# Fitting an antibody to TonB

How do you grip a surface that is comfortable in water? Our target, the energy transducer TonB from Parashewanella hymeniacidonis, is rich in lysines and amides, with hydrophobic residues scattered among them. A binder has to cover greasy patches while repaying every polar group for the water it takes away.

The target sequence: MPINAAGKFNQYWITEKDQQNTILTLKQRNLLQKHSVKVVATYLVDSNGNVYDVKITESNGEGLFAEKVKLSLQRRVYKPAKTNPNRQPVYNRSQAEFAINKK

The starting antibody Fv: VH: EVQLVESGGGVVQPGGSLRLSCVASGFTFRNSGMNWVRQAPGKGLEWVAFVLFKDGFEYYAESVRGRFTISRDDSKNTVFLQMDSLRPEDTAIYYCAKTEVKGFFFFDNIVLDHWGQGTLVTVSS VL: QSALTQPASVSGSPGQSITISCTGTSSDIGGYSDVSWYRQHPGEAPKAIIFDDSRRLSGISNRFSGSKFGNTASLTISGLQAEDEADYYCAAYLGFGRWLFGGGTKVTVL

Here is the predicted structure of the unmutated complex.
């Protein structure tokens, strides 16, 4: 049964791969010209280190970044920490931060 | 071995300007976020400014916004802090510190993992 | 904008355990902010000792442990030694490269 690790997620799972699509749409680039964007998501890491049940819980991105964050988290790969030999499934939160160079 | 070496501190009158430099070695500079953190004599640490590794998003503490400018030159492995309109309360040791940034837009597990020795700035009336 | 709240000082005898608290709000420690801890010996630059609330940096003794509960993070030093006498700072990461430090705690070994 999944547990909430209460802020100790890294005692259970370690990020092995975190590939991210860097291509932004015109709408995304236009919003980032106005302000930076923070998106917070929650998700389940299962006993195989795969990500499920991604939910956006905070965003100032007007919905424009939700799919990018969800897809990136779904592609993330975790491996069990040495302190998690039983591969305990846990919930996690991650923060995505988007900005563009404004010169 | 990671090294950060600050320079450019000194004594200046209120309203004056100084430019601090921090030269980095022992890591891939362009992949790190760079910070300035200051410590007034006998006081605690205060974060001042940050520049992101990919051609420089800059973020500032409210206390210095509009007066300080952080920049970086990746060809010289150097981060700068231009300090204008200096006030007596800006008197501090200024540390350069780096942030490990993982992935393109996820900022998990961030820490100021290496610090320079600091450079002293004194603003005296 | 306010610094995180730490006790001004904590003392202990060699071999004892001490705990340094770091209290913030639901907007920083109680929210989704990673907490890190820094040790500063007199006349030296700060050095990171704990990150991600509870993980030690490489080379840091297992006598140091970190935890977080609610709006409070804690650093515990067990088996206190003279070399642990230093100033200790917590910091919360607020996103976009921004940091909020605690006021610092002077640890004295009696």
């Amino acid at each position: 049964m999944p547990i909430n690790a209460a802020g100790k997620f890294n005692q259970y799972w370690i990020t092995e791969k975190d590939q991210q699509n860097t291509i932004l749409t015109l709408k995304q680039r236009n919003l980032l010209q106005k302000h930076s964007v923070k998106v917070v998501a929650t998700y389940l890491v299962d006993s195989n280190g795969n990500v499920y049940d991604v939910k956006i819980t905070e965003s100032n991105g007007e919905g424009l970044f939700a799919e990018k964050v969800k897809l990136s988290l779904q592609r993330r790969v975790y491996k069990p920490a040495k302190t998690n030999p039983n591969r305990q499934p846990v919930y996690n939160r991650s923060q995505a931060e988007f900005a563009i160079n404004k010169k | 071995e990671v090294q950060l070496v600050e320079s450019g501190g000194g004594v200046v009158q209120p309203g004056g300007s100084l430019r601090l430099s921090c030269v980095a070695s022992g890591f891939t500079f362009r992949n790190s976020g760079m910070n300035w953190v200051r410590q007034a004599p006998g006081k605690g640490l205060e974060w001042v400014a940050f520049v992101l590794f990919k051609d420089g998003f800059e973020y500032y503490a409210e206390s210095v916004r509009g007066r300080f400018t952080i920049s970086r030159d990746d060809s010289k492995n150097t981060v700068f802090l231009q300090m204008d309109s200096l006030r007596p309360e800006d008197t501090a040791i200024y540390y350069c510190a780096k942030t490990e940034v993982k992935g393109f837009f996820f900022f998990d597990n961030i820490v100021l993992d290496h610090w320079g020795q600091g450079t002293l700035v004194t603003v005296s009336s | 904008q306010s610094a995180l709240t730490q006790p001004a000082s904590v003392s202990g005898s060699p071999g004892q355990s001490i705990t340094i608290s770091c209290t913030g709000t639901s907007s920083d420690i109680g929210g989704y902010s990673d907490v890190s801890w820094y040790r500063q010996h007199p006349g030296e630059a700060p050095k990171a000792i704990i990150f991600d609330d509870s993980r030690r940096l490489s080379g840091i003794s297992n006598r140091f442990s970190g935890s977080k509960f609610g709006n409070t993070a804690s650093l515990t030093i067990s088996g206190l030694q003279a070399e642990d006498e230093a100033d200790y700072y917590c910091a919360a990461y607020l996103g976009f490269g921004r940091w909020l430090f605690g006021g610092g705690t002077k640890v004295t070994v009696l």

Every structure and verdict here was computed, and none was measured. Antibody residues carry HC or LC, for heavy or light chain, and are numbered sequentially along each chain; unlabelled residues belong to TonB. A script made each mutant from the best design so far, which we will call the template. The first template had no reliably predicted binding position.

## 1. CDR-H3 and CDR-L1

We began with HC F105W and LC Y32M, which together were expected to make little difference. One ring grew and another became a flexible chain, but the antibody still had no settled place on TonB. The template stayed.

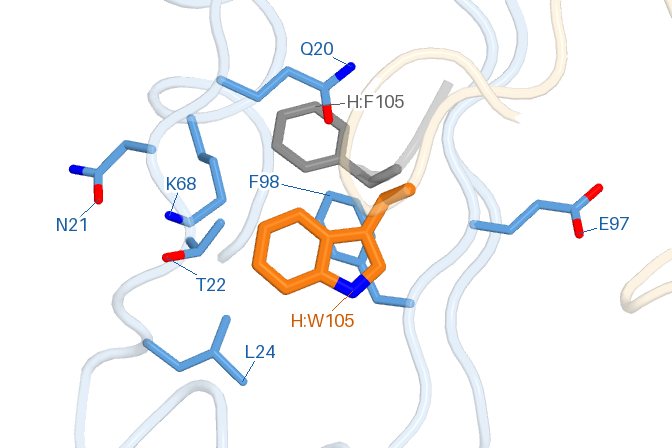
HC F105W near target Q20, T22, E97 and F98, with the old side chain gray, the new one orange and the target's residues blue. In every panel, a dashed line is a polar contact in that particular model; only those that persist from model to model count as bonds in the text.

## 2. CDR-H2 and CDR-L3

HC D55S with LC F96S was expected to hurt. Serines replaced a charge and a ring, and without a trustworthy pose we could blame neither.

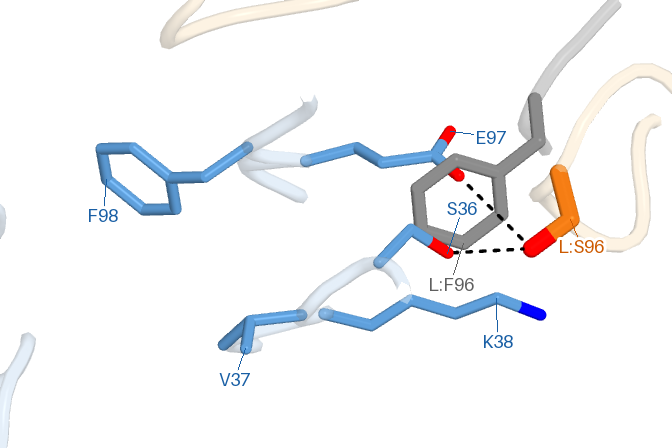
LC F96S with target S36, V37, K38 and E97.

## 3. Both CDR3 loops

Next came HC V101S, HC F107K and LC F96R, a set also expected to hurt. Adding positive charge against a lysine-rich target may have been costly, though no dependable contacts supported that guess.

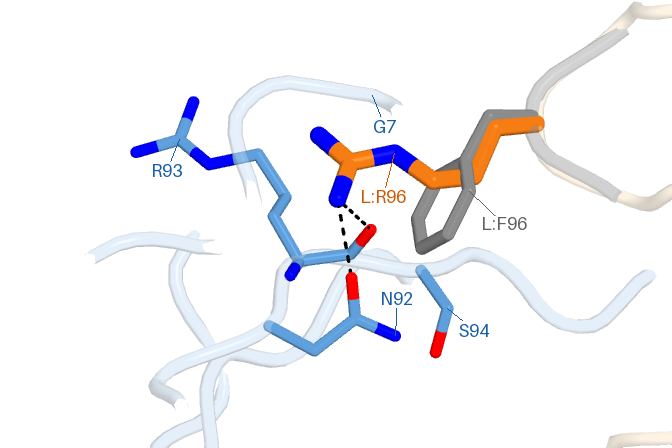
LC F96R near target G7, R93 and S94, with the old binder laid onto the new pose.

## 4. CDR-H3

For HC G103T and HC N109F, the expectation was weaker binding. Both added bulk to the long heavy-chain loop, yet the pose remained uncertain.

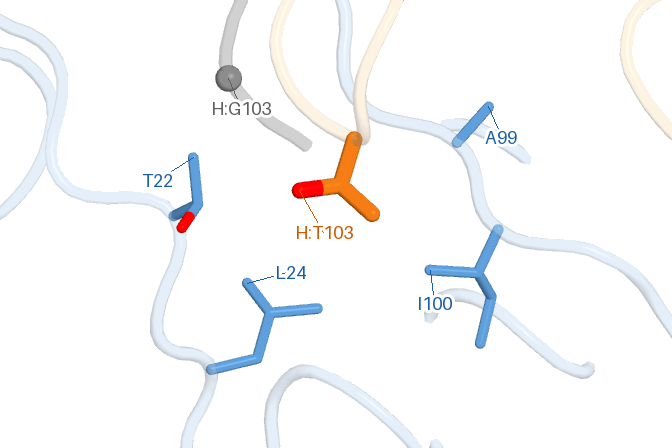
HC G103T, in overlay, with target T22, L24, A99 and I100.

## 5. CDR-H3 and CDR-L2

Trimming two side chains, through HC F105S and LC D53G, was expected to hurt. We still had no interface from which to read a cause.

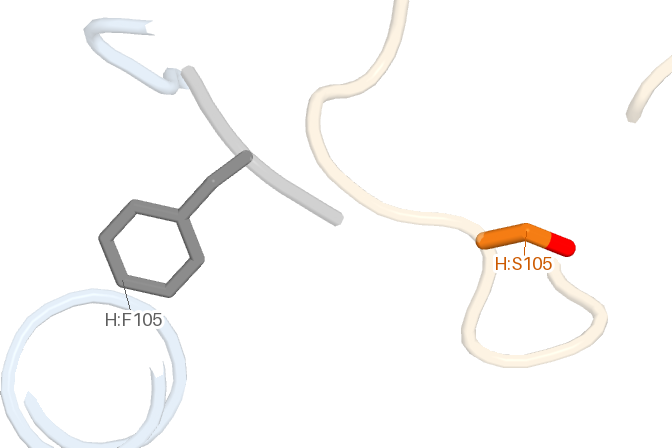
HC F105S, in overlay, with no target residue close enough to draw.

## 6. CDR-H2 and CDR-L3

HC F57L and LC Y93E came together, and binding was expected to suffer. Two aromatic rings went, and the mutant could not be placed with confidence.

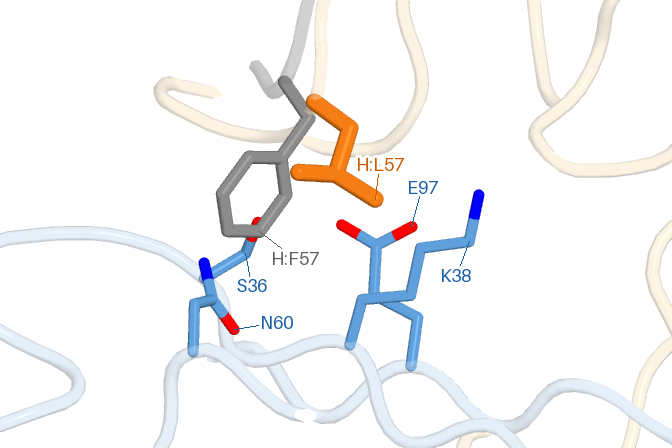
HC F57L, in overlay, beside target S36, K38, N60 and E97.

## 7. CDR-H3

What about HC F104H with HC F106D? These were expected to hurt. Polar groups are harder to bury than phenyl rings, but the unsettled pose left that explanation untested.

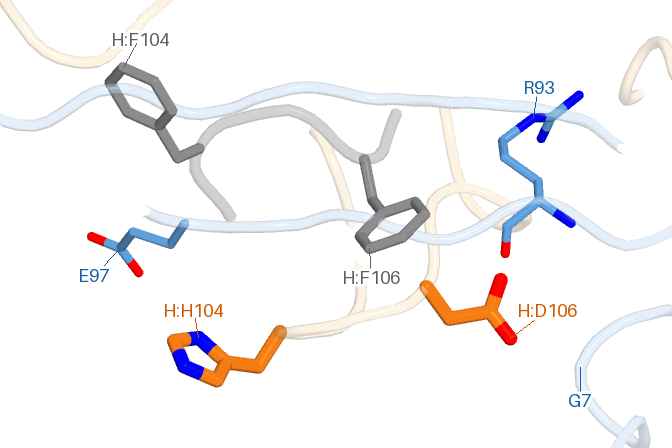
HC F104H and HC F106D, in overlay, with target G7, R93 and E97.

## 8. CDR-H3

HC F106Q and HC F107Y were likewise expected to hurt. This pair also made the loop more polar without defining an interface, so we still held the starting template.

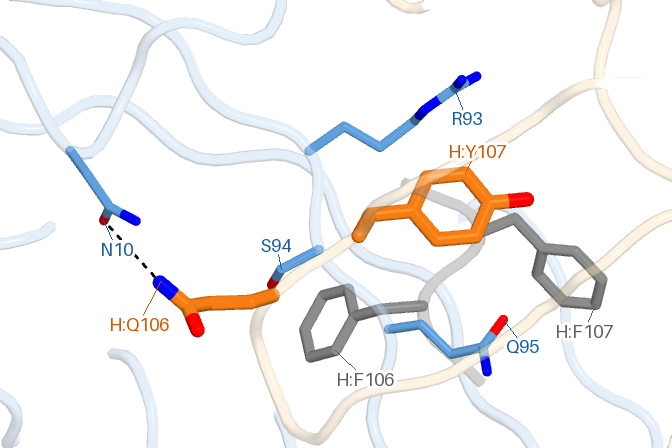
HC F106Q and HC F107Y, in overlay, near target N10, R93, S94 and Q95.

## 9. CDR-H2 and CDR-L2

The combination of HC D55N and LC R55S was expected to help, and it became the template. Now we had a credible pose. HC N55 grazed N101, while LC S55 brushed A6 and G7.

Such faint contacts hardly explained the gain. Perhaps removing a charge eased the approach, but we could not say which change mattered. Elsewhere, CDR-H3 lay along the target strand carrying Q95 and E97.

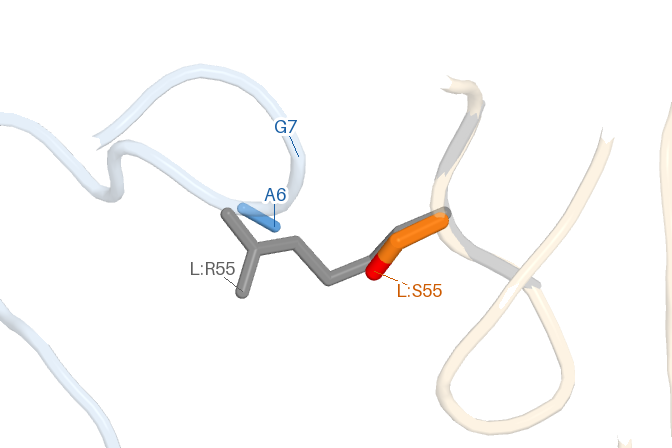
LC R55S with target A6 and G7, the old binder laid onto the new pose.

## 10. CDR-L2 and CDR-L3

Three light-chain changes, LC S58K, LC Y93F and LC G97I, were expected to hurt badly. The pose became unreliable again, and the template stayed.

LC Y93 had rested against E97 and hydrogen-bonded to it, and phenylalanine lacks the hydroxyl that suits a carboxylate. That made it a plausible culprit. However, LC I97 also put a branched side chain where glycine had skimmed E97, and LC K58 added charge at a position with no stable contact.

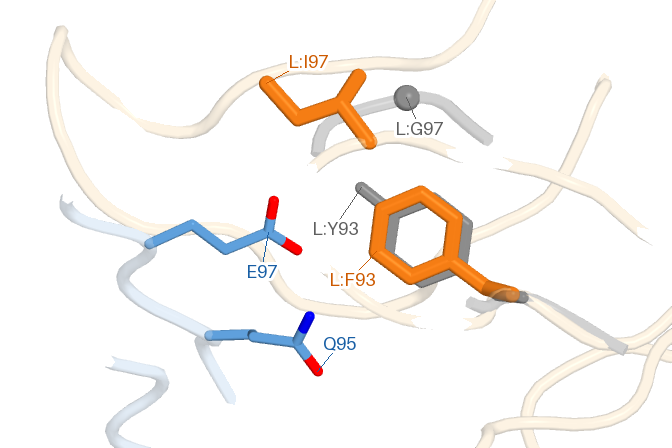
LC Y93F and LC G97I with target Q95 and E97, the mutant laid onto the earlier pose.

## 11. CDR-H3, CDR-L2 and CDR-L3

Taken together, HC F107H, LC S55L and LC G97Y were expected to help, and all three entered the template. HC F107 had leaned on E97 and made a backbone bond with Q95. Histidine lost that bond in this model, but kept the packing and hydrogen-bonded to E97, as a polar ring can.

LC L55 reached N10, on a helix, where serine had only skimmed a loop. LC Y97 found no consistent partner. HC F106 gained Q95 but left S72, LC Y32 met R93, and HC K102 lost a backbone bond to Q20. The credit could not be divided.

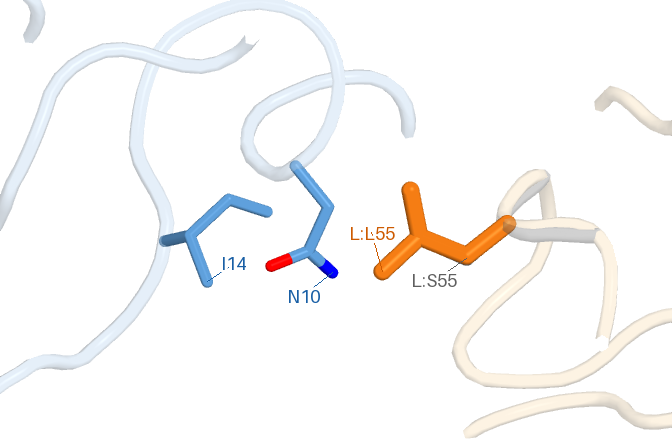
LC S55L, in overlay, beside target N10 and I14.

## 12. CDR-H2 and CDR-L2

HC F57L with LC L55I was expected neither to help nor to hurt, so we kept the template. Where HC F57 had covered A99, I100 and N101, leucine held only I100. LC I55 traded N10 for glancing contacts with G7, K8 and Q11. Both positions seemed to tolerate another hydrophobic shape, unless the effects cancelled.

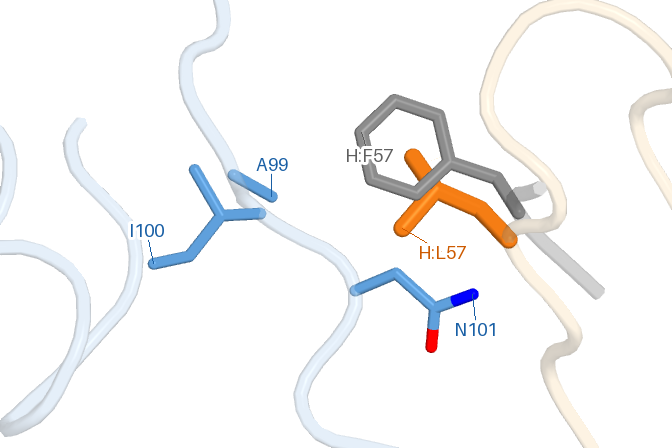
HC F57L against target A99, I100 and N101.

## 13. CDR-H2 and both CDR3 loops

With HC F57H, HC F106M and LC F96W, the expected harm was large. No convincing pose survived, and the mutant was dropped.

Consider what had been there. HC F106 had sat among Q20, helix residues V69 and L73, and strand residues S94 to A96. LC F96 had covered S36 and E97 to A99, and HC F57 had lain on A99 to N101. Flexible methionine may have filled the first site poorly, although any of the three changes could have been responsible.

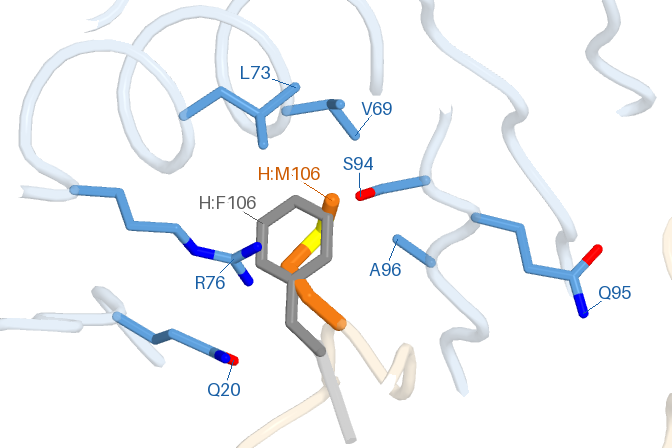
HC F106M among target Q20, V69, L73, Q95 and A96.

## 14. CDR-H3

HC G103I and HC F106W were expected to help greatly, and the pair became the template. Glycine had scarcely reached Q20. HC I103 nestled against T22, L24 and I100, a largely greasy patch, and bonded backbone to backbone with A99.

HC W106 kept the phenylalanine's packing partners, added R76, and exchanged a backbone bond to Q20 for a hydrogen bond to S72. An indole offers both a broad face and a donor, which probably suited this partly polar pocket.

The pose shifted too. HC F53 took over N101 as HC F57 moved to K102, and HC F104 gained K68 while losing T22 and its bond to Q20. Neither change was tested alone.

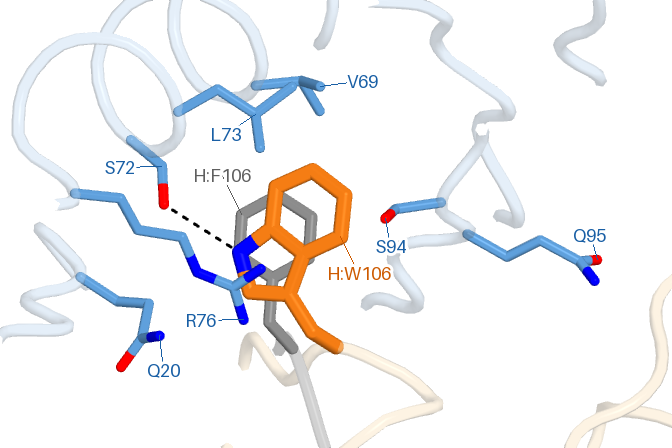
HC F106W surrounded by target Q20, V69, S72, L73 and R76.

## 15. CDR-H3 and CDR-L1

We then saw HC K102P, HC H107Y and LC S33N, which were expected to hurt and were not kept. HC H107 by now bonded to both Q95 and E97; tyrosine preserved those bonds and spread onto A96 and E97. HC 102 and LC 33 touched TonB only lightly, before and after.

HC F104 moved from K68 to V69 and LC K68 stopped packing on G7, while HC D108 and HC N109 gained contacts. Proline may have strained the loop, but the contacts gave no clear cause.

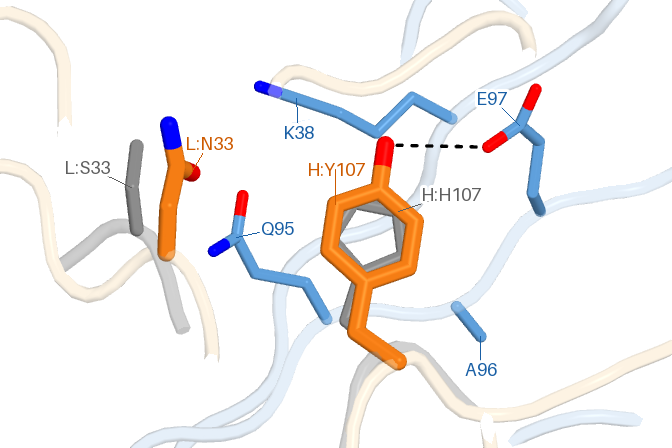
HC H107Y and LC S33N with target K38, Q95, A96 and E97.

## 16. CDR-H3

HC I103Q plus HC D108Y was expected to hurt severely, leaving the template in place. Glutamine kept the A99 backbone bond and I100, but abandoned T22 and L24. HC Y108 touched T15 and bonded to D18, relieving a clash of like charges there at the price of the salt bridge to R76.

Hydrogen bonds from HC N109 to D18, and from LC D52 and LC S54 to N10, also vanished. The lost packing and salt bridge were both reasonable suspects.

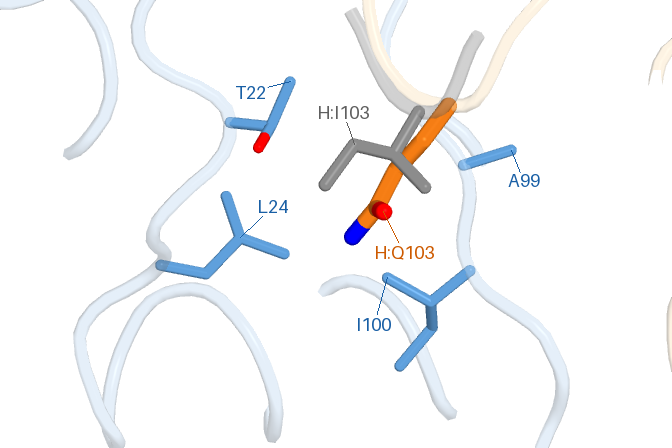
HC I103Q beside target T22, L24, A99 and I100.

## 17. CDR-H3 and CDR-L1

The expectation for HC V101F, HC H107Y and LC S33N was that they would hurt. Yet HC F101 reached A99 where valine had no lasting contact, HC Y107 broadened its packing, and LC N33 turned a light touch on Q95 into a hydrogen bond. LC F96 did lose V37, and LC K68 its packing on G7. Added contacts were evidently not enough, and the template stood.

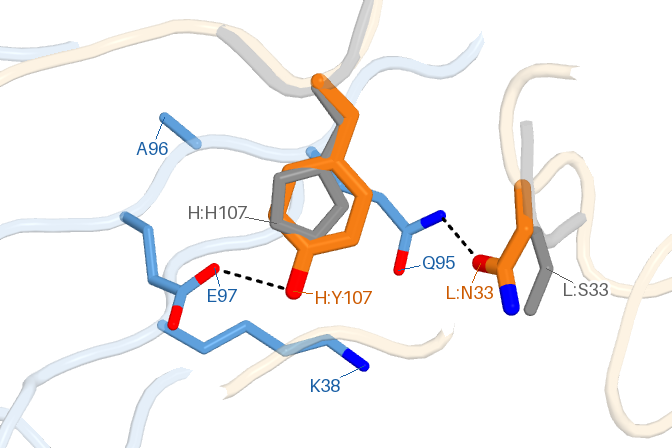
HC H107Y and LC S33N near target K38, Q95, A96 and E97.

## 18. CDR-H3

HC V101F and HC H107Y, without the light-chain change, were still expected to hurt. The setback therefore did not require LC S33N. HC F101 again met A99, HC Y107 extended to K38, and LC F96 again lost V37. All three mutants carrying HC Y107 fell short of the template, suggesting that histidine fitted better, although tyrosine never came alone.

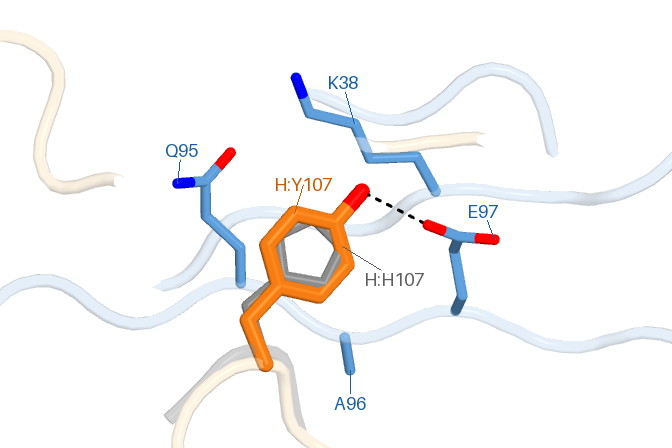
HC H107Y with target K38, Q95, A96 and E97.

## What TonB asked for

The best design was mutant 14, with a confident modelled interface and far better predicted binding than the start. It carried HC D55N, HC G103I, HC F106W, HC F107H, LC R55L and LC G97Y.

Its sequence: VH: EVQLVESGGGVVQPGGSLRLSCVASGFTFRNSGMNWVRQAPGKGLEWVAFVLFKNGFEYYAESVRGRFTISRDDSKNTVFLQMDSLRPEDTAIYYCAKTEVKIFFWHDNIVLDHWGQGTLVTVSS VL: QSALTQPASVSGSPGQSITISCTGTSSDIGGYSDVSWYRQHPGEAPKAIIFDDSLRLSGISNRFSGSKFGNTASLTISGLQAEDEADYYCAAYLGFYRWLFGGGTKVTVL

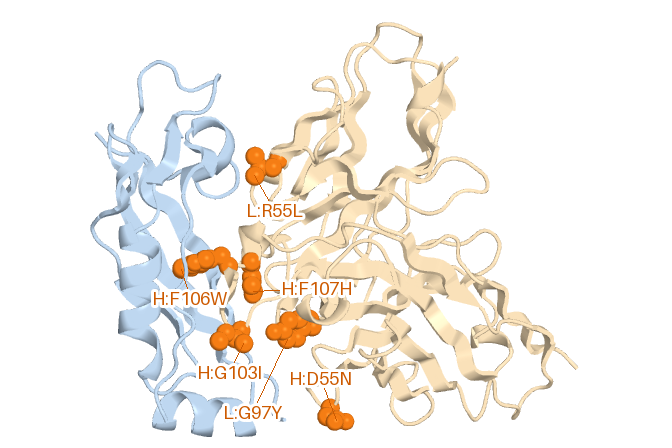
The whole final complex, with the target pale blue, the binder pale orange and side chains that differ from the start as orange spheres.

So what did the predictions favor? They favored a CDR-H3 that paired its backbone with Q95, E97 and A99, through HC 107, HC 105 and HC 103, and anchored its side chains alongside. That meant a branched hydrophobe at HC 103 for T22, L24 and I100, a phenyl ring at HC 104 between K68 and F98, and a large aromatic with a donor at HC 106 for V69, S72 and L73.

Around that core, the preferred design offered E97 hydrogen bonds from HC H107 and LC Y93, and offered R76 the carboxylate of HC D108. LC F96 covered S36 to K38, while an uncharged, hydrophobic LC 55 sat by N10.

The predictions disfavored mutants that made the hydrophobic anchors polar, removed the tyrosine hydroxyl near E97 or gave up the salt bridge, always in company with other changes. They also warned against adding bulk at HC 101 and HC 107 merely to touch more of the target.